# Fitting a minibinder to ATP synthase subunit delta

A phenylalanine surrounded by valine, leucine and isoleucine side chains marks a hydrophobic patch on the target, ATP synthase subunit delta. Beside it, other helices offer a mixture of charged and nonpolar groups. A helical minibinder of 74 residues spans both surfaces.

The target sequence is: MINVIANRYAEALFQLGEEENSTDVLFKELEKVVDMMTKVSKDFYKVLKSPLVSKSEKKNLVEIIFSKEVSSNIKNFLKVLVDKDRISYLEDIELAYKELLNKKNNVIDGVAISAIPMSETDIKELEVKLSNKYNKNVTIENVVDKTILGGVLVRIGNEQIDGTVKTRLDKMKEKLSEVIS

The starting binder is: SKAERIRRLLAGGSDPDDIREIIRLMPPSPDDPERAFAVLKAFRERGDEGGIDFESTLKALPDDTREAFLALAQ

The predicted pose of the binder on its target:
């Protein structure tokens, strides 16, 4: 339920950006707002969520705090969230907006799990290979998991590509079974 | 009227088309730094979970806003 509501707000903002050719700019501004509320000062988030502060006071705070930091579209979007008592959805809205932007830009995110940190060069080579395979712009985050014997396990979308030592050994075992039959 | 249109849209569901229209129709809000400062000051730490770290919050503000609030605090 919460994800559905956040998706609708993200879609509204995204459609507004499409009409003005500003989808990337609106995302950068949305990131700035979320960063302010969650990393720079969680206290602004506390005030905007508080029932002790009227909606008019909350909208005044939005205007003052973000006066020259973001466009009127983002300020008005935040004011809509104030009016609907949905400021708490802000983080989910950012995630949903990013998903819409990635789809527009033909981008897909993946994870490369390895026993040892991959070098920047290895990550770039993997991104190029996967981008060619999926005909999309693949971005890879490397996650270290020392329980992997070696090689790399890739998770991208709903798929998993197992380049680990275990899988390579299993494939060699299958090949040997084929020969002795 | 514009105000009636906004009220109807806000009373409705979360349809993206309606949300987008409210964004476009949103009237200007007050730009009142003294009022904003008073709200933040009222949330100054009182020793309960409802308070904020006022000094840390001021430091987190954009430069222009922080300078305006520091002038009000003297």

All structures here are computed, so every effect on binding is a prediction, not a measurement. Each step mutates the binder and is compared with the running best, initially the starting design. Mutations carry forward only when the modelled interface improves.

## The central loop and the C-terminal end

Step 1 puts threonine in place of Ile23, leucine in place of Met26 and arginine in place of Asp31. Ile23 rests on the target's Leu16 and Phe77, Met26 covers its Asn76, Lys79 and Val80, and Asp31 lies near its like-charged Glu63. The modelled interface deteriorates sharply, and the binder cannot be placed reliably. Lost nonpolar packing may outweigh any relief of charge repulsion.

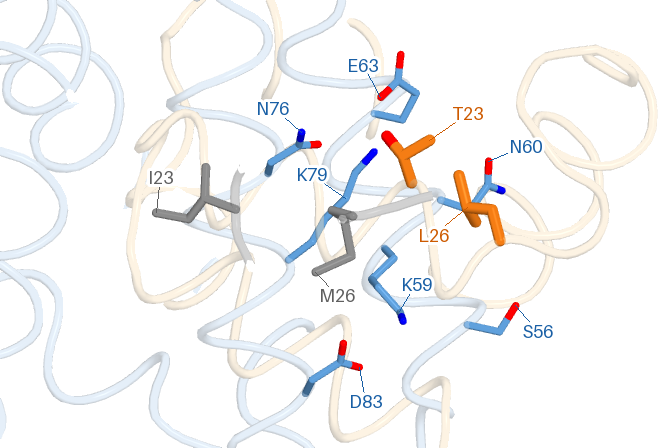
Thr23 and Leu26 are overlaid on the earlier pose near target Asn76 and Lys79, with old side chains gray, new ones orange and target residues blue. Each close-up shows one of several predicted models, with close polar atoms joined by dashes; the discussion ignores those that don't recur across predictions.

Step 2 tries isoleucine in place of both Leu61, a loop residue touching target Phe44, and Thr65, which hydrogen-bonds from helix 5 to the backbone of target Ile64. The modelled interface holds steady. The new side chains meet target Ile65 and Ile64, respectively, so fresh packing may offset the lost bond.

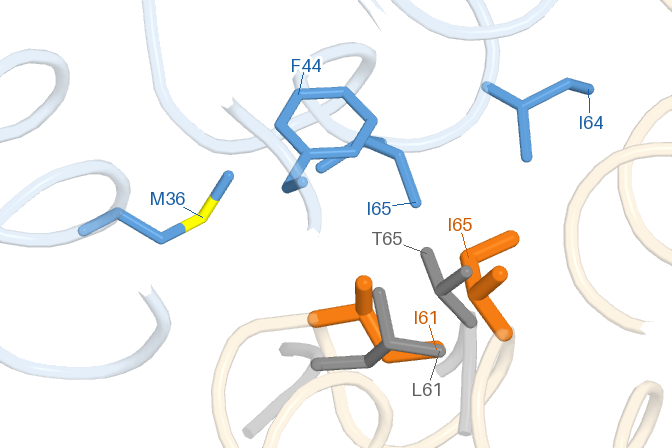
Isoleucines at binder positions 61 and 65 appear with target Phe44, Ile64 and Ile65.

Step 3 uses alanine in place of Leu9, methionine in place of Thr65 and leucine in place of Phe69. Leu9, in helix 1, grazes target Lys84, while the other two contact target Ile64. A large deterioration of the modelled interface follows. Ala9 still grazes the lysine and Met65 lies against the isoleucine, but Leu69 makes no lasting contact. Losing the aromatic ring may cost packing at the interface or within the binder.

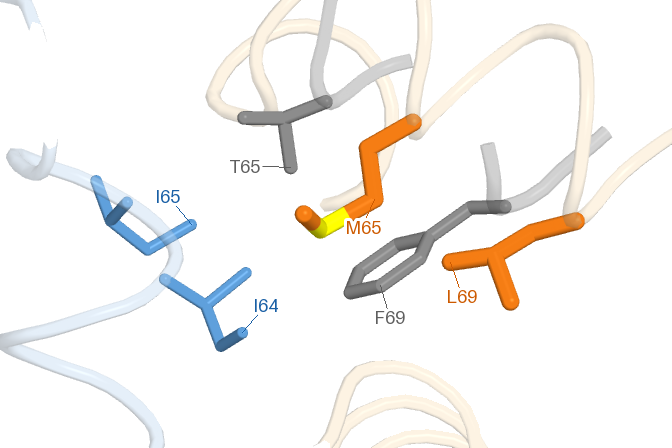
The new Met65 and Leu69 are shown with target Ile64 and Ile65.

## Along the binder's helices

Step 4 changes helix 2, with isoleucine in place of Pro16 and lysine in place of Asp17. The proline sits against target Arg8, Glu11 and Ala12, and the aspartate skims target Gln15. Little changes in the modelled interface. Ile16 keeps the proline's partners and Lys17 finds none, suggesting that the proline ring is dispensable.

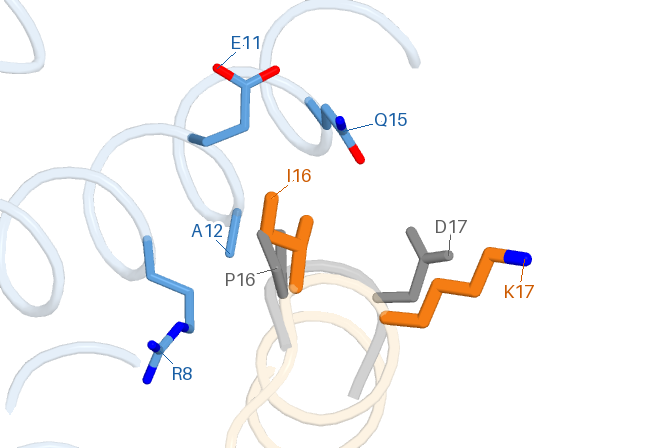
The new Ile16 and Lys17 appear with target Arg8, Glu11, Ala12 and Gln15.

Step 5 sets tyrosine in place of both Arg35, which forms a salt bridge from helix 3 to target Glu57, and Leu61, the neighbour of target Phe44. The modelled interface deteriorates. Tyr35 trades the bridge for a hydrogen bond, while Tyr61 leaves the phenylalanine for target Met36 and Ile65. Either the lost charge pair or the added bulk could be responsible.

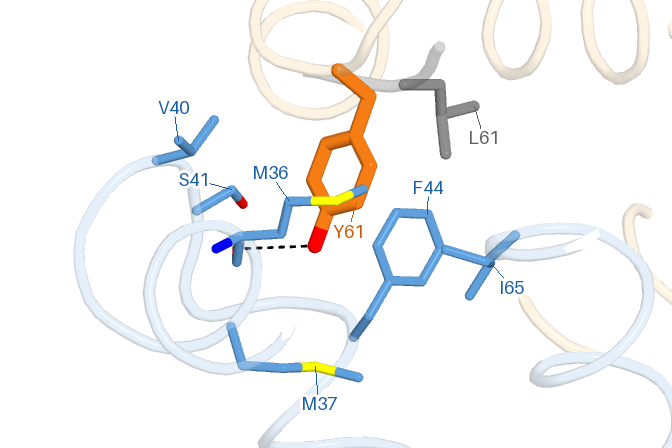
Tyrosine in place of Leu61 is drawn with target Met36, Phe44 and Ile65.

Step 6 introduces phenylalanine in place of Leu9 and glutamine in place of Gly13, both originally in glancing contact with target Lys84. Here the modelled interface deteriorates greatly, leaving no dependable pose. Such light contacts do not explain this, though the loop may need glycine's backbone freedom.

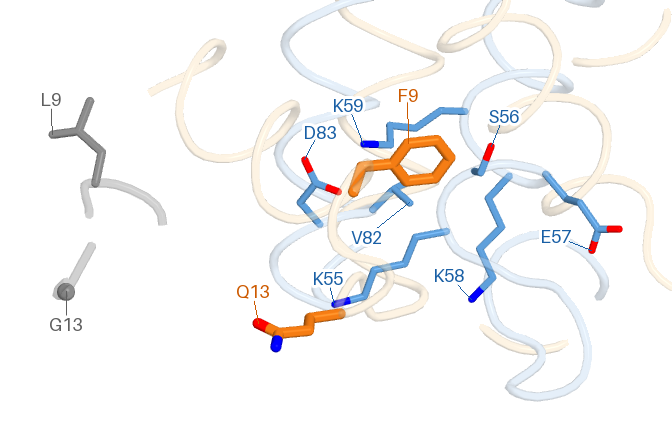
The new Phe9 and Gln13 are overlaid on the earlier pose, with target Lys55, Lys58 and Asp83.

Step 7 combines isoleucine in place of Leu10, leucine in place of Ile19 and histidine in place of Arg24. On the target, Leu10 touches Asp83 and Lys84, Ile19 touches Tyr9 and Ala12, and Arg24 pairs with Glu19. The modelled interface deteriorates severely, and the binder's placement becomes uncertain. Histidine, shorter and mostly neutral, probably cannot maintain the salt bridge, and altered branching may spoil the nonpolar fit.

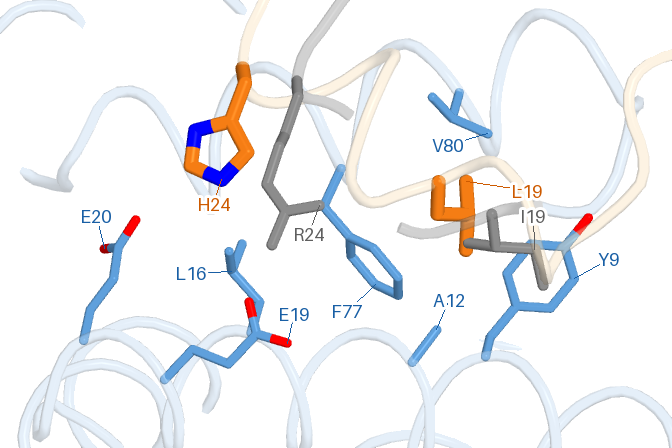
The new Leu19 and His24 appear with target Tyr9, Ala12 and Glu19.

## The basic edge and the hydrophobic patch

Step 8 puts aspartate in place of Ser14 and isoleucine in place of Ala60. The loop serine touches target Arg8 and hydrogen-bonds to target Arg86, while the alanine in helix 4 meets target Val40. The modelled interface improves, and both mutations enter the running best. Asp14 forms a salt bridge with the target's Arg86 and a hydrogen bond with its Tyr9. Ile60 reaches across target Met36, Val40, Ser41, Phe44 and Ile65. Charge pairing and fuller packing are both plausible causes, and this step cannot separate them.

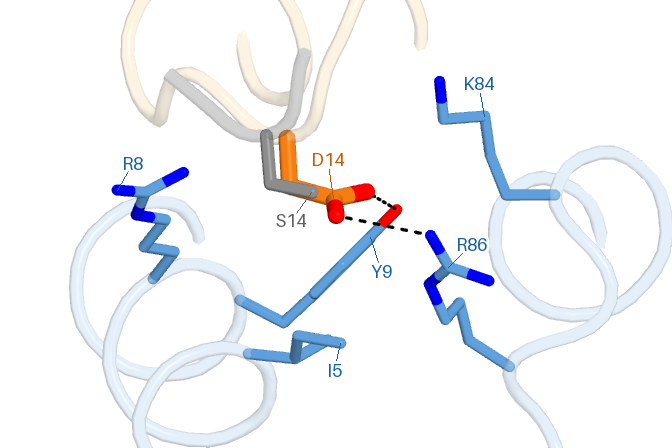
Aspartate in place of Ser14 is shown with target Arg8, Tyr9, Lys84 and Arg86.

Step 9 tests methionine in place of Ile22, which touches target Val80, and phenylalanine in place of Leu40, which faces target Val47 and Leu61 from helix 3. The modelled interface stays level. Met22 additionally reaches target Lys84 and Phe40 reaches target Phe44, so extra contact alone appears insufficient.

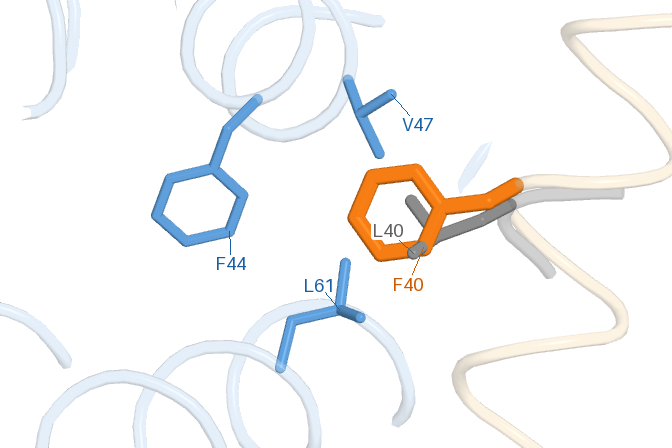
Phenylalanine in place of Leu40 appears with target Phe44, Val47 and Leu61.

Step 10 alters the loops, with isoleucine in place of Asp31 and valine in place of Ile52. Asp31 brushes target Asn60, Glu63 and Ile64, and Ile52 leans on target Asp43. No appreciable change in the modelled interface results. Ile31 settles against target Ile64 and Val52 keeps its predecessor's partner. Gains and losses elsewhere may cancel.

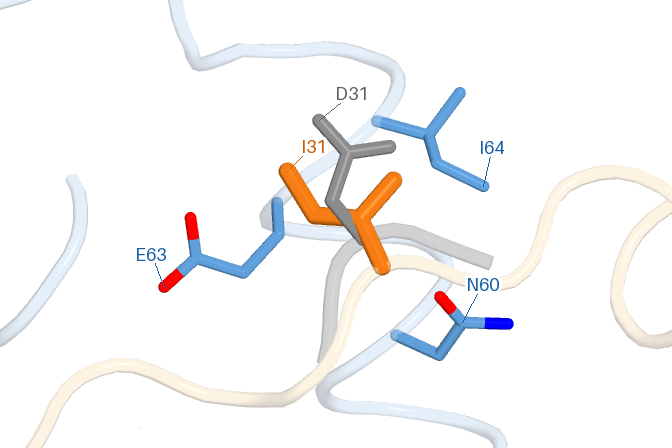
Isoleucine in place of Asp31 is drawn with target Asn60, Glu63 and Ile64.

Step 11 brings together valine in place of Pro33, phenylalanine in place of Leu40 and valine in place of Ile52. Pro33 only skims the target's Ile64, Leu40 meets its Val47 and Leu61, and Ile52 meets its Asp43. This combination improves the modelled interface and becomes the running best. Phe40 adds aromatic contact with target Phe44, both valines keep the earlier contacts, and binder Arg35 loses its salt bridge. Since Phe40 and Val52 bring no gain in their earlier pairings, the contacts leave the result unexplained. Val33 may adjust the start of helix 3, alone or in concert with them.

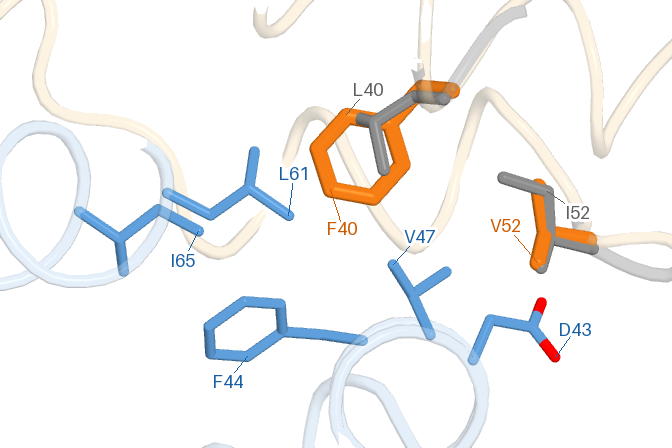
The new Phe40 and Val52 appear with target Asp43, Phe44, Val47 and Leu61.

Step 12 has threonine in place of Ser29 and tyrosine in place of Phe37. The loop serine touches target Lys59 and hydrogen-bonds to target Lys79, whereas Phe37 has no regular target partner. The modelled interface is essentially unchanged. Thr29 adds contact with target Glu63 and keeps the bond, presumably through its hydroxyl, while Tyr37 stays out of contact.

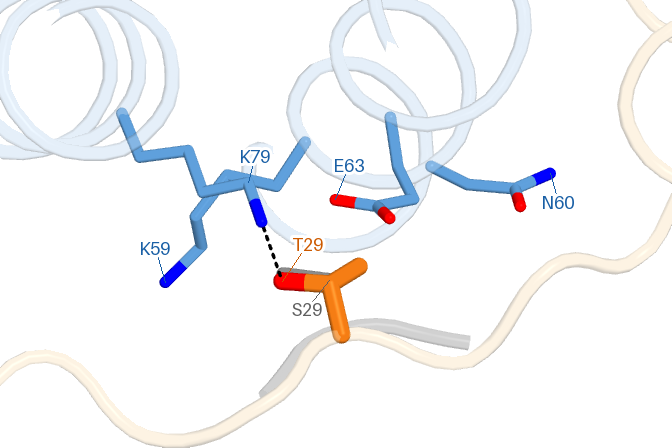
Threonine in place of Ser29 is shown with target Lys59, Glu63 and Lys79.

Step 13 puts asparagine in place of Asp14, which now pairs with target Lys84 and Arg86, and arginine in place of Phe40, which lies on the patch around target Phe44. The modelled interface deteriorates steeply, and no trustworthy pose emerges. Because neutral serine serves at position 14 in the starting design, burying arginine's charge seems the likelier cause, although neither mutation is isolated.

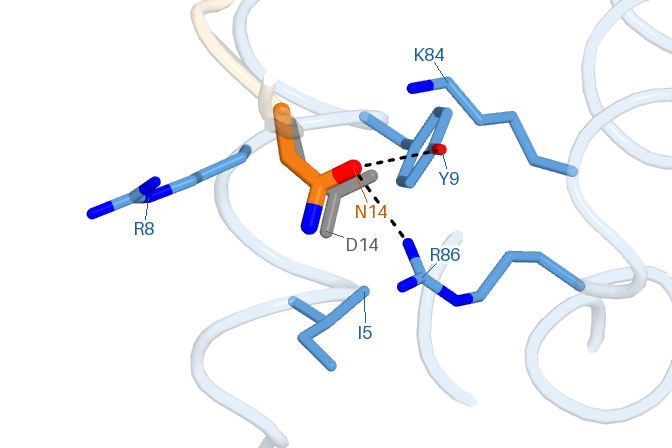
Asparagine in place of Asp14 appears with target Tyr9, Lys84 and Arg86.

Step 14 tries phenylalanine in place of Ile19, next to target Tyr9 and Ala12, and serine in place of Ile60, on the hydrophobic patch. The result is a far poorer modelled interface. Phe19 extends to target Arg8, binder Asp14 loses its hold on target Tyr9, and Ser60 hardly reaches the patch. The ring may crowd the tyrosine, and a hydroxyl may suit the nonpolar surface poorly.

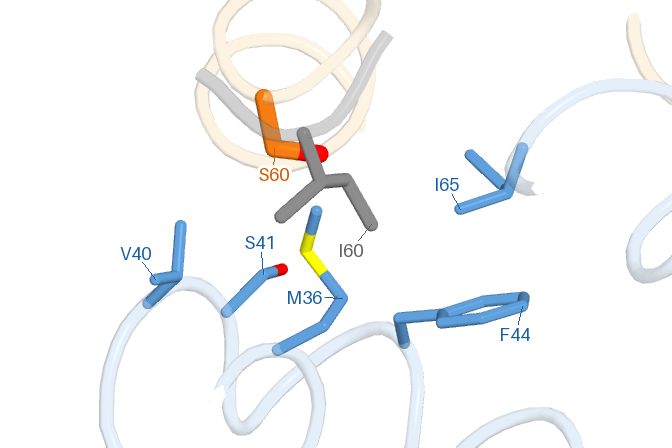
Serine in place of Ile60 is drawn with target Met36, Val40, Ser41 and Phe44.

Step 15 uses threonine in place of Val52, beside target Asp43, and alanine in place of Ile60, whose partners include target Met36, Val40 and Phe44. The modelled interface neither improves nor deteriorates appreciably. Thr52 keeps its contact, Ala60 retains the phenylalanine, and binder Thr57 regains a hydrogen bond to target Asp43. Bulk at position 60 thus seems optional, pointing tentatively to Asp14 in step 8 and to something beyond lost size in step 14.

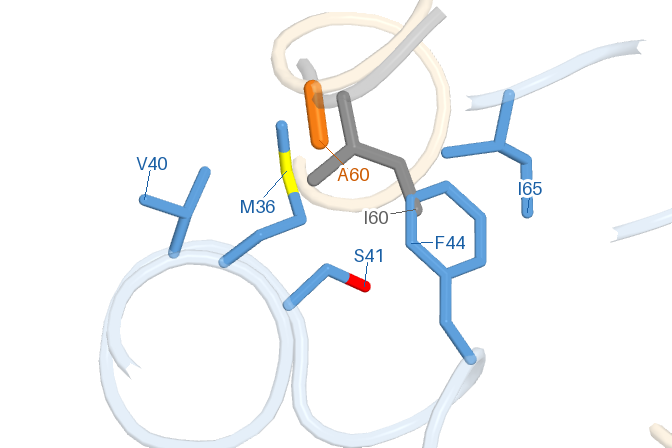
Alanine in place of Ile60 appears with target Met36, Val40, Phe44 and Ile65.

## Helix 2 and its flanking loops

Step 16 introduces aspartate in place of Arg20, leucine in place of Asp31 and asparagine in place of Asp64. Arg20 hydrogen-bonds to target Gln15 and pairs with target Glu19, Asp31 lightly touches the surface around target Glu63, and Asp64 pairs with target Lys68. The modelled interface deteriorates drastically, with no reliable placement. Reversing the charge opposite the target's Glu19 probably creates repulsion, and neutralizing Asp64 may add to the cost.

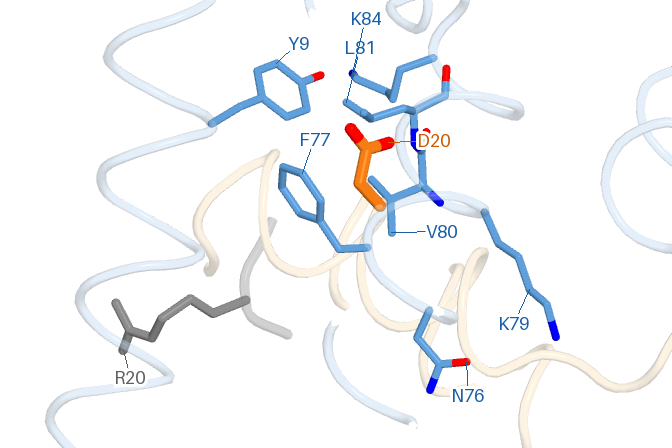
Aspartate in place of Arg20 is overlaid on the earlier pose, with target Tyr9, Phe77 and Val80.

Step 17 sets glutamate in place of Asp14 and serine in place of both Ile23 and Met26. Asp14 bridges to the target's Lys84 and Arg86, while the other two cover its surface around Leu16, Phe77 and Val80. The modelled interface deteriorates by a wide margin. The binder shifts, and none of the new residues holds a stable contact. As in step 1, disturbing positions 23 and 26 together may remove a hydrophobic anchor, though the longer acid could also fit badly.

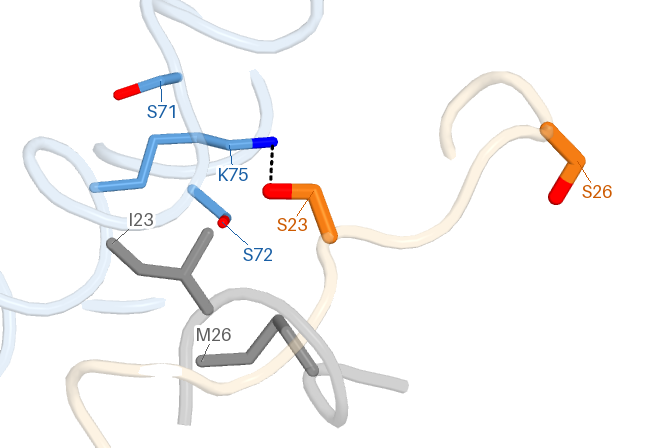
The mutations to Ser23 and Ser26 are shown with the old binder overlaid on the new pose, near target Ser71, Ser72 and Lys75.

## The whole interface

The best design overall comes from step 11. It carries Asp14, Val33, Phe40, Val52 and Ile60, and its confidently modelled interface improves on that of the starting binder.

Its sequence is: SKAERIRRLLAGGDDPDDIREIIRLMPPSPDDVERAFAVFKAFRERGDEGGVDFESTLKILPDDTREAFLALAQ

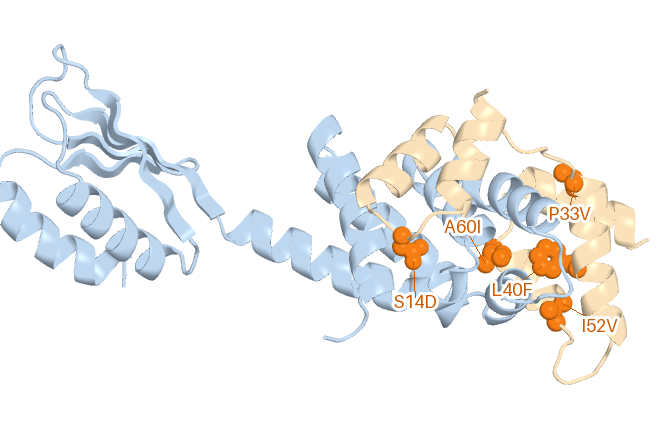
The final complex shows the target in pale blue and the binder in pale orange, with mutated side chains as orange spheres.

The predictions favor nonpolar contacts bordered by complementary charges. Binder Ile19, Ile23 and Met26 cover the target's Tyr9, Leu16, Phe77 and Val80. Binder Phe40, Phe43 and Ile60 cover the patch around target Phe44 and Val47, with alanine also tolerated at position 60. At the edges, the favored design has aspartate at 14 facing target Lys84 and Arg86, arginines at 20 and 24 facing target Glu19, and aspartate at 64 facing target Lys68. Binder positions 16, 29 and 52 accept some variety.

Because mutations come in groups, the warnings are inferences. The predictions disfavor small polar residues at binder positions 23, 26 and 60, a charge at 40, an acid at 20, and replacement of Gly13, Ile19 or Phe69.